A protein surface made of loops, glycines and small greasy side chains poses an awkward chemical problem. Much of its polar character lies in the backbone, so a binder has to satisfy exposed amides and carbonyls while also covering the hydrocarbon between them. The site here, on a c-type cytochrome from Pseudomonadota, was such a surface, with short stretches of helix alongside the loops.

Target sequence: MAKSFAPLLGVTALLCLPALADQDPTARGQALFTGEATPACAICHTLAAAGTSGQIGPNLDELGPTADMVRNAVSRGVGVMPAYADALSSDDIEALVTFVTDATGGD

The binder was an antibody Fv, whose heavy and light chains are each numbered sequentially here, without an antibody numbering scheme.

Starting design: VH: QVQLQQSGAELARPGASVKLSCKATGYTFTDHAIQWVKQRPGQGMEWIGAIIPGLDYTRYTQKFKGKATLTADKSSSTAFMQLRSLASEDSAVYYCARDASGRGFDSFAYWGQGTTLTVSS VL: QAVVTQESALTTSPGETVTLTCRSSTGAEDVLLLANWVQEKPDHLFTGLIGGASNRTPGVPARFSGSLIGDKAALTITGAQTEDEAIYFCALAYDDLWVFGGGTKLTVL

Co-folded model of the target and the binder:
């Protein structure tokens, strides 16, 4: 009966699963946009694909930003917009870029 | 109607501090940023920084870090700018400004009337 | 570092079309997409006209339009009126700040 407690070895396999969950940049970008970035992009930005209506920053559907615009703004900030490069990985920043440009038809 | 009502003219001595106010009406104060701009004759317009009252967030240009402090009182819908260690170069007209709703990068859509600060020896 | 360059002065007549320009010293064209245009009339009366290079602030007359022309942001007044005599500022957003141009004094004779 004590041998049935060998499932402790399965705990090691569970520690590997989080890395695989980061494979969908659009889903990751949406999660960052709506809540997981700090502050969340949604608080300041309107983006229909995310269902958000923040008014402090630009309405992203109207702006249609390019990938470079999104990357530069998220990384370094612009005007009142915070910089996120110290808080987000480059992969997370690229996930936001992909999500926003896909949602707005930008390049 | 969005209105930004700024406090009256200030006369100060070198080394003093002053606190300028910007009372916002006609919108939900915590849903927008308030930006601050300095204008001196012959020196043009300088962006000082911004406050986002809903996030308790401030941002400053390097030149104004240590000189200006931006705060807000949500209950009175009023933004403030304190200027410390006043010198003659701080004599200027100071404006608060707000973005336009839903228009994206329209960051200077609505302006206060300005507060004139004179620093005299 | 960054400098925003505008014409110092322009003169036009009522009914004429006039274009004011705004250029970044860095040559980066993506900051032009963020251009704001602001009007200053006598007694420190500031009014936002244009944001995002081309979006008119609500209530701004349709004779004001914004665009990008080559490496510049442009404010065009189609059919200038005598009340358009003012100073016009352009602002561009860089990494951590907004930078204003020196302003263009528009005279309408």
């Amino acid at each position: 009966m004590a041998k049935s407690f060998a499932p402790l070895l399965g705990v090691t396999a569970l520690l590997c699963l989080p890395a695989l969950a980061d494979q969908d940049p659009t889903a990751r970008g949406q999660a960052l946009f709506t809540g997981e970035a700090t502050p969340a992009c949604a608080i300041c930005h309107t983006l229909a694909a995310a269902g958000t209506s923040g008014q402090i920053g630009p309405n992203l559907d109207e702006l249609g930003p390019t990938a470079d615009m999104v990357r530069n703004a998220v990384s370094r900030g612009v005007g009142v917009m915070p910089a996120y490069a110290d808080a987000l990985s480059s992969d997370d920043i690229e996930a936001l870029v992909t999500f926003v440009t896909d949602a707005t038809g930008g390049d | 109607q969005v209105q930004l009502q700024q406090s009256g003219a200030e006369l100060a001595r070198p080394g003093a501090s002053v606190k300028l106010s910007c009372k916002a009406t006609g919108y939900t104060f915590t849903d927008h940023a308030i930006q601050w701009v300095k204008q001196r004759p012959g020196q043009g317009m300088e962006w000082i920084g911004a406050i986002i009252p809903g996030l308790d967030y401030t941002r400053y240009t390097q030149k104004f870090k240590g000189k200006a402090t931006l705060t807000a009182d949500k209950s009175s819908s009023t933004a403030f700018m304190q200027l410390r260690s006043l010198a003659s170069e701080d004599s200027a007209v100071y404006y608060c400004a707000r973005d336009a709703s839903g228009r994206g990068f329209d960051s200077f859509a609505y302006w206060g009337q300005g507060t004139t600060l004179t620093v005299s020896s | 570092q960054a400098v925003v360059t505008q014409e110092s002065a322009l003169t036009t007549s009522p009914g004429e079309t006039v274009t004011l320009t705004c250029r970044s010293s860095t040559g980066a064209e993506d900051v032009l997409l963020l251009a704001n245009w602001v009007q200053e009339k006598p007694d420190h009366l500031f009014t936002g006209l244009i944001g995002g290079a081309s979006n008119r602030t609500p209530g701004v007359p349709a004779r004001f339009s914004g665009s990008l022309i080559g490496d510049k942001a442009a404010l065009t007044i189609t059919g200038a009126q005598t009340e358009d005599e003012a100073i016009y500022f352009c602002a561009l957003a860089y990494d951590d700040l907004w930078v204003f141009g020196g302003g263009t004094k528009l005279t309408v004779l």

All structures were modelled, and every verdict on binding is a prediction drawn from those models, not a measurement.

At the outset, heavy Arg59 hydrogen-bonded to the backbone of target Arg76, Gly79 and Met81, while heavy Trp47, Ala50 and Tyr57 lay against target Gly79, Val80 and Pro82, respectively. Heavy Ile52 and Leu55 covered target Ile56, Pro39 and Ile43, and the light chain reached target Met69, Arg76 and Val78. A script chose the swaps, and each mutant was built on and compared with the best design so far, called the template.

The first mutant was heavy p.Gly104Arg/p.Phe105Val, in CDR-H3. Gly104 had grazed target Gly57, Pro58 and Asn59, and Phe105 had rested on target Pro58 and Leu63. Predicted binding was sharply reduced, and the template stayed. The mutant could not be placed reliably on the target, leaving no new contacts to interpret. Arginine may have been too bulky for the glycine's place, but the two swaps could not be judged separately.

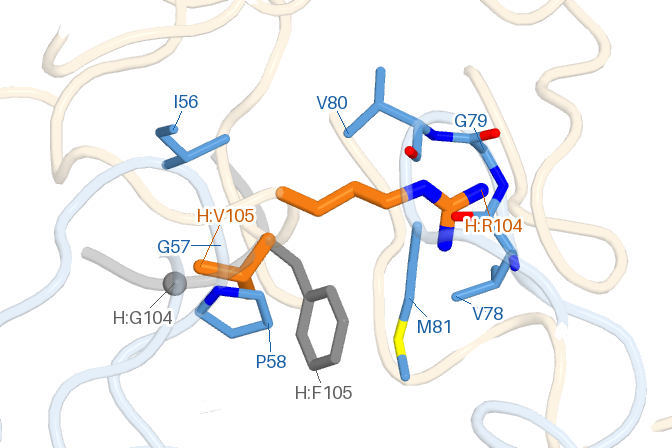
Heavy p.Gly104Arg/p.Phe105Val laid onto the template's pose near target Ile56 to Pro58 and Val78 to Met81, with old side chains gray, new ones orange and target residues blue. Each close-up shows one of several predicted models, with close polar atoms joined by dashes; a bond that most other predictions lack is treated as absent in the text.

Light p.Asp96Gly removed a CDR-L3 side chain that had made no lasting contact with the target. The swap was predicted to be advantageous, and this mutant became the template. Gly96 formed a backbone-to-backbone hydrogen bond with target Gly79. Light Leu34 settled against target Val78 and heavy Tyr57 against target Val80, although heavy Gln35 lost its packing on target Val80 and light Asp95 its packing on target Arg76. Shedding the side chain probably let the two backbones approach each other.

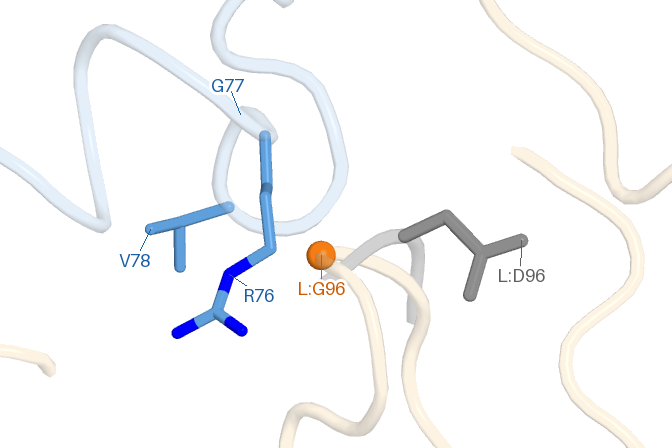
Light p.Asp96Gly beside target Arg76, Gly77 and Val78.

In heavy p.Leu55Ile/p.Asp99Arg, the outgoing CDR-H2 leucine had leaned on target Ile43, and the CDR-H3 aspartate had only brushed target Ile56. Predicted binding improved, so both swaps were kept. Ile55 lightly touched target Pro39 and Ile43, Arg99 lay against target Gly57, and heavy Asp31 gained a backbone hydrogen bond with target Ile56. Arginine's longer reach may have helped seat this target loop, though either swap could have supplied the benefit.

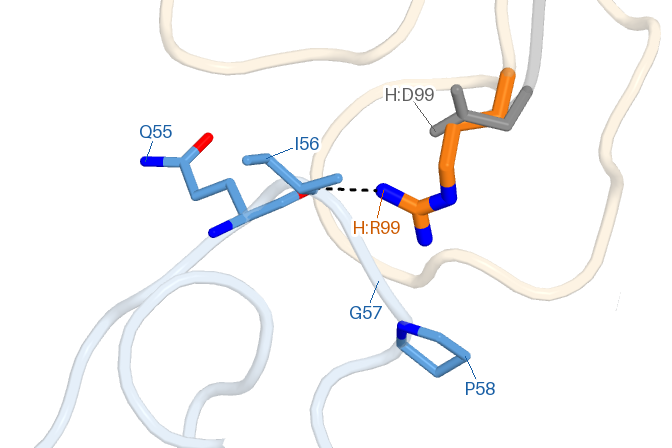
Heavy p.Asp99Arg with target Gln55, Ile56, Gly57 and Pro58.

Light p.Asp95His replaced a CDR-L3 aspartate that had begun in a salt bridge with target Arg76 but by now scarcely met it. Predicted binding was essentially unchanged, and the template was retained. Histidine made the same glancing contact, suggesting that the negative charge here was no longer contributing much.

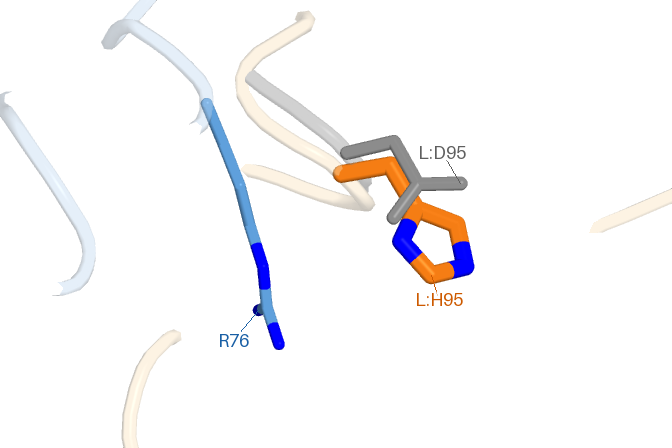
Light p.Asp95His next to target Arg76.

Nearby in CDR-L3, light p.Ala93Val enlarged a residue that just reached target Val78. This was predicted to be advantageous, and Val93 joined the template. It packed against target Val78, while heavy Ile55 gained firmer contact with target Pro39. The two extra methyl groups probably filled a small gap beside the target's valine, burying more nonpolar surface without adding a polar group in need of a partner.

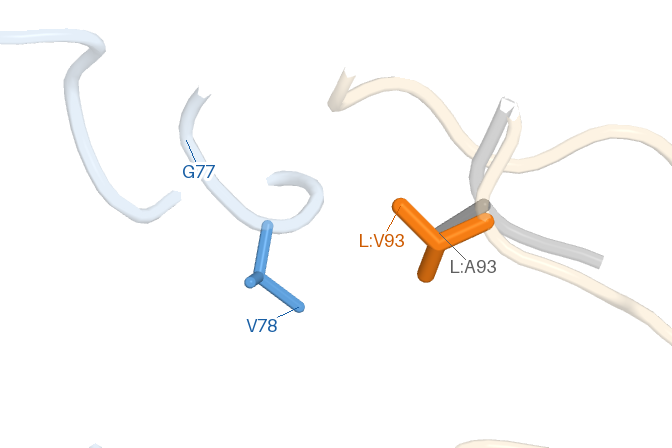
Light p.Ala93Val facing target Gly77 and Val78.

Heavy p.Phe105Pro took away the aromatic ring that rested on target Leu63. The model predicted that the swap would be tolerated, with no real gain, so it was not adopted. Proline had no persistent target contact, and a salt bridge that the template made between light Asp30 and target Arg76 also disappeared. Neither interaction, it seemed, was carrying much of the interface.

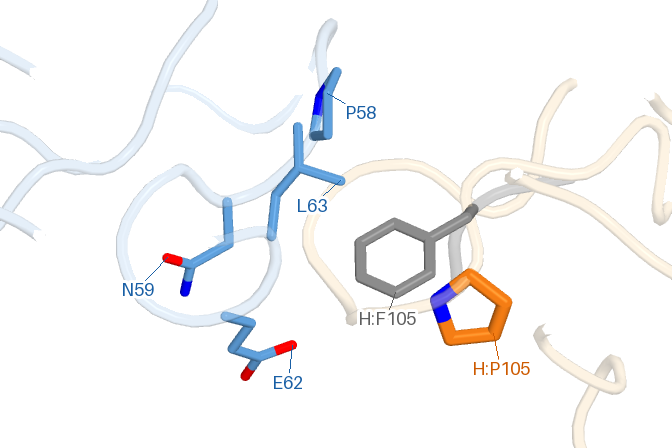
Heavy p.Phe105Pro near target Pro58, Asn59, Glu62 and Leu63.

Light p.Gly96Phe put a large ring on the residue whose backbone bonded to target Gly79. It was predicted to be severely damaging, and glycine stayed. The hydrogen bond survived, and Phe96 even packed against target Arg76, but light Leu34 came away from target Val78 and light Asp30 lost its salt bridge to target Arg76. The ring likely made room for itself at the expense of the surrounding fit.

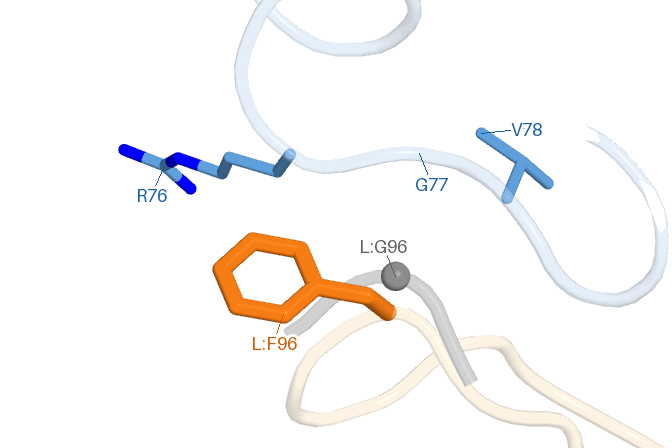
Light p.Gly96Phe alongside target Arg76, Gly77 and Val78.

Heavy p.Arg99Asp/p.Arg103Ser removed two positive charges from CDR-H3. Arg99 had no consistent target contact in this template, whereas Arg103 lay along target Glu62 and formed a salt bridge with it. Predicted binding was reduced, and both arginines were retained. Asp99 found no partner, and Ser103 merely skimmed target Pro58. Packing was also lost between heavy His32 and target Gln55, and between light Leu34 and target Val78. The missing salt bridge was a plausible cause, although the return to aspartate at heavy position 99 may have contributed.

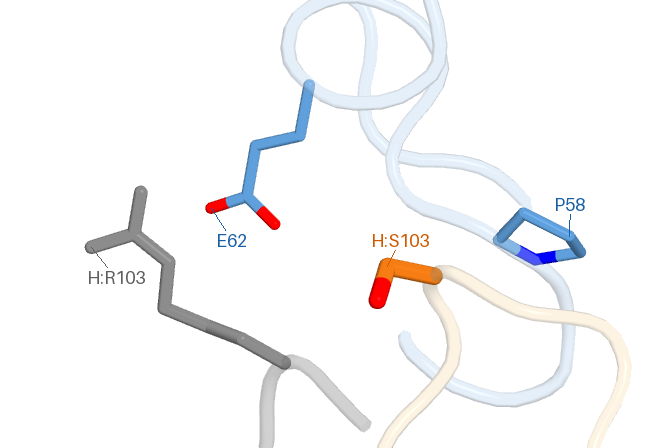
Heavy p.Arg103Ser near target Pro58 and Glu62, with the template laid onto the mutant's pose.

In CDR-L1, light p.Leu34Tyr exchanged a leucine that sat against target Val78 for an aromatic residue. Predicted binding held about level, leaving the template as it was. Tyrosine packed on the same valine, so there appeared to be room for a ring but little to gain from it.

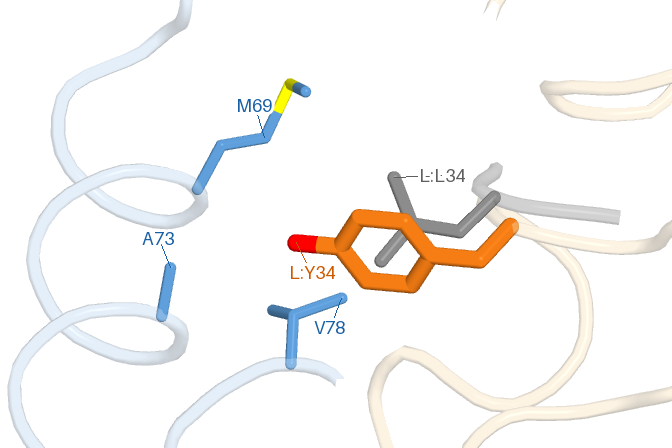
Light p.Leu34Tyr with target Met69, Ala73 and Val78.

Heavy p.Ala33Val/p.Gly102Arg added bulk to two loops. Ala33, in CDR-H1, had faintly contacted target Ile56 and Val80, while Gly102, in CDR-H3, had no regular partner. Together the swaps were predicted to be damaging, and neither was kept. Val33 packed on target Val80, Arg102 hydrogen-bonded to target Thr46 and lay against target Gln55, and heavy Arg99 gained packing and a hydrogen bond to the backbone at target Ile56. In exchange, heavy His32 lost target Gln55, heavy Ile55 lost its packing on target Pro39, and the light Asp30 salt bridge broke. The new contacts may have displaced a better overall fit, with the responsible swap left uncertain.

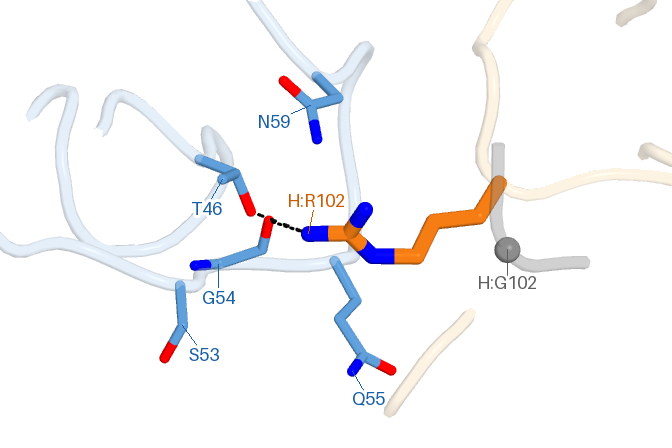
Heavy p.Gly102Arg among target Thr46, Ser53, Gly54, Gln55 and Asn59.

Light p.Leu34Ile moved the branch point of the leucine resting on target Val78. This swap was predicted to be tolerated but offered no advantage, and leucine remained. Isoleucine met the valine only lightly, and the salt bridge to target Arg76 passed from light Asp30 to light Asp95. Taken with the tyrosine result, this suggested a position that accepted several hydrophobic shapes.

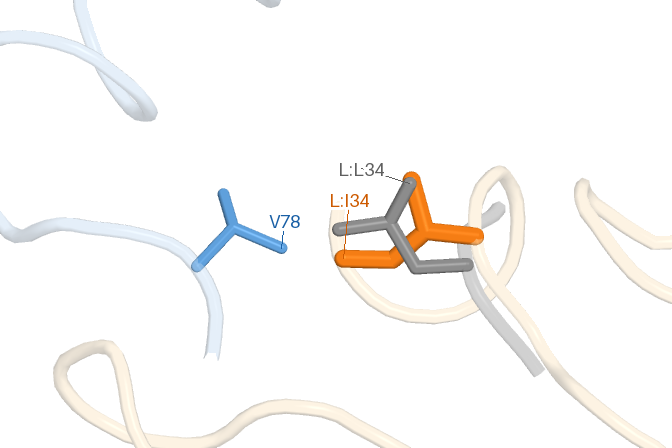
Light p.Leu34Ile beside target Val78.

Light p.Gly96Lys introduced a long, flexible, positive side chain at the backbone contact with target Gly79. Predicted binding was greatly reduced, and the template kept its glycine. No dependable bound arrangement emerged. Repulsion from target Arg76 was conceivable, but aspartate and phenylalanine had also fared worse than glycine. A shortage of space, or a backbone shape best suited to glycine, would better explain all three.

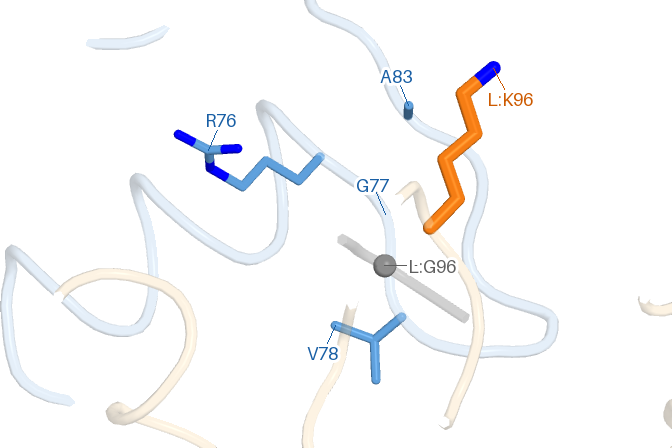
Light p.Gly96Lys near target Arg76, Gly77, Val78 and Ala83.

Heavy p.Gly54Leu/p.Phe105Tyr combined a swap at a CDR-H2 glycine that had no stable target contact with a hydroxyl added to the ring lying on target Leu63. The pair improved predicted binding and became the template. Leu54 lightly touched target Ile43 and Ile56, while Tyr105 held no steady contact. Leucine may have extended the cover over those two isoleucines, but such faint contacts did not fully explain the gain, and neither swap was tested alone.

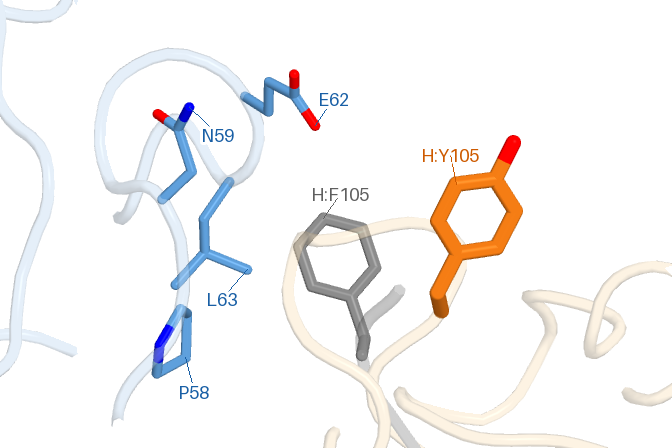
Heavy p.Phe105Tyr near target Pro58, Asn59, Glu62 and Leu63.

Heavy p.Arg59Phe/p.Gly102Leu brought in two hydrophobic side chains. Arg59, in CDR-H2, had bonded to the backbone of target Arg76, Gly79 and Met81 and packed on target Val80, while Gly102 had grazed target Glu62. The combination was predicted to be highly damaging and was discarded. Phe59 only brushed target Gly79, and Leu102 had no lasting partner. Heavy Ala33 and Gln35 gained packing on target Val80, and heavy Leu54 on target Ile56, while heavy Ile55 slipped from target Pro39. A phenyl ring cannot donate hydrogen bonds to carbonyls as arginine does, which probably explained much of the loss. Leu102 could not be cleared, however, since both mutants that replaced this glycine had fared worse.

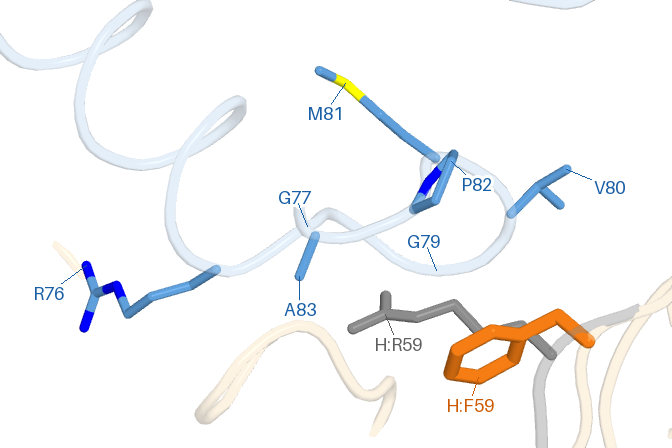
Heavy p.Arg59Phe against target Arg76, Gly77 and Gly79 to Ala83.

Heavy p.Asp31Glu lengthened a CDR-H1 residue that was bonded backbone to backbone with target Ile56. Predicted binding was much the same, so aspartate stayed. Glutamate made the same bond, as might be expected of a contact that did not use the side chain.

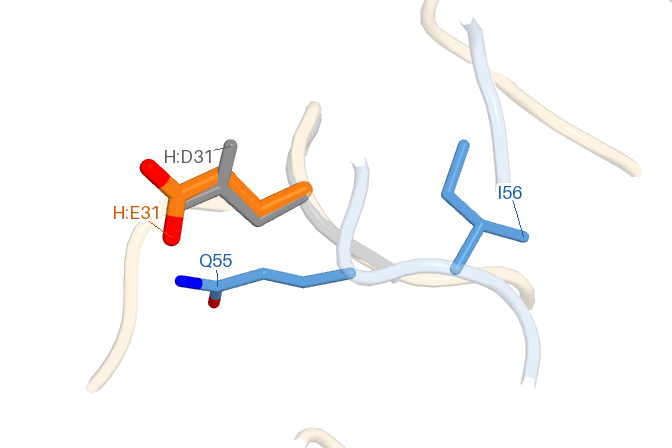
Heavy p.Asp31Glu next to target Gln55 and Ile56.

The best design overall therefore carried heavy p.Gly54Leu/p.Leu55Ile/p.Asp99Arg/p.Phe105Tyr and light p.Ala93Val/p.Asp96Gly. Its interface was modelled with confidence, and its predicted binding was greatly improved over the start.

Final design: VH: QVQLQQSGAELARPGASVKLSCKATGYTFTDHAIQWVKQRPGQGMEWIGAIIPLIDYTRYTQKFKGKATLTADKSSSTAFMQLRSLASEDSAVYYCARRASGRGYDSFAYWGQGTTLTVSS VL: QAVVTQESALTTSPGETVTLTCRSSTGAEDVLLLANWVQEKPDHLFTGLIGGASNRTPGVPARFSGSLIGDKAALTITGAQTEDEAIYFCALVYDGLWVFGGGTKLTVL

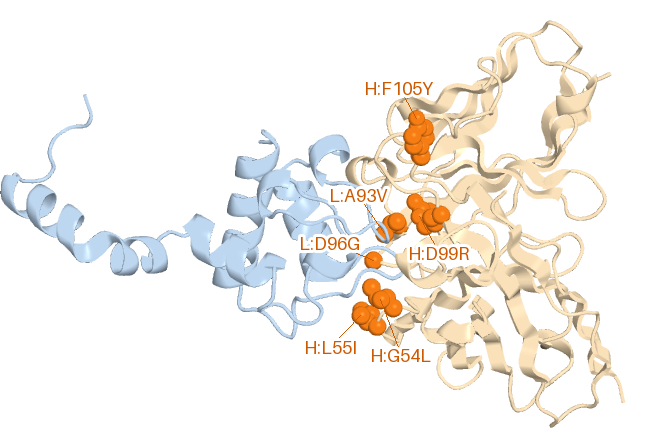
The whole final complex, with the target pale blue, the binder pale orange and side chains that differ from the start shown as orange spheres.

The predictions favored a binder that fitted closely around the target loop from Arg76 to Pro82. That meant glycine at light position 96, bonding to target Gly79, and valine over alanine at light position 93, against target Val78. Arginine at heavy position 59 appeared well suited to the loop's exposed backbone, with heavy Trp47, Ala50, Ile52 and Tyr57 packing around it. Elsewhere, the best model had aliphatic residues at heavy positions 52, 54 and 55 facing target Pro39, Ile43 and Ile56, and light Leu33 on target Met69. Its polar contacts there were the backbone bond from heavy Asp31 to target Ile56, and heavy Arg103 lying along target Glu62 and bonding to its backbone.

There was latitude in the swaps tested at light positions 34 and 95 and heavy position 31, and heavy position 105 did not need a ring. The predictions argued most clearly against a side chain at light position 96. On the weaker evidence of paired swaps, they also discouraged removing heavy Arg59 or Arg103 and enlarging heavy Gly102 or Gly104, and they gave no reward for new contacts that came at the cost of the existing fit.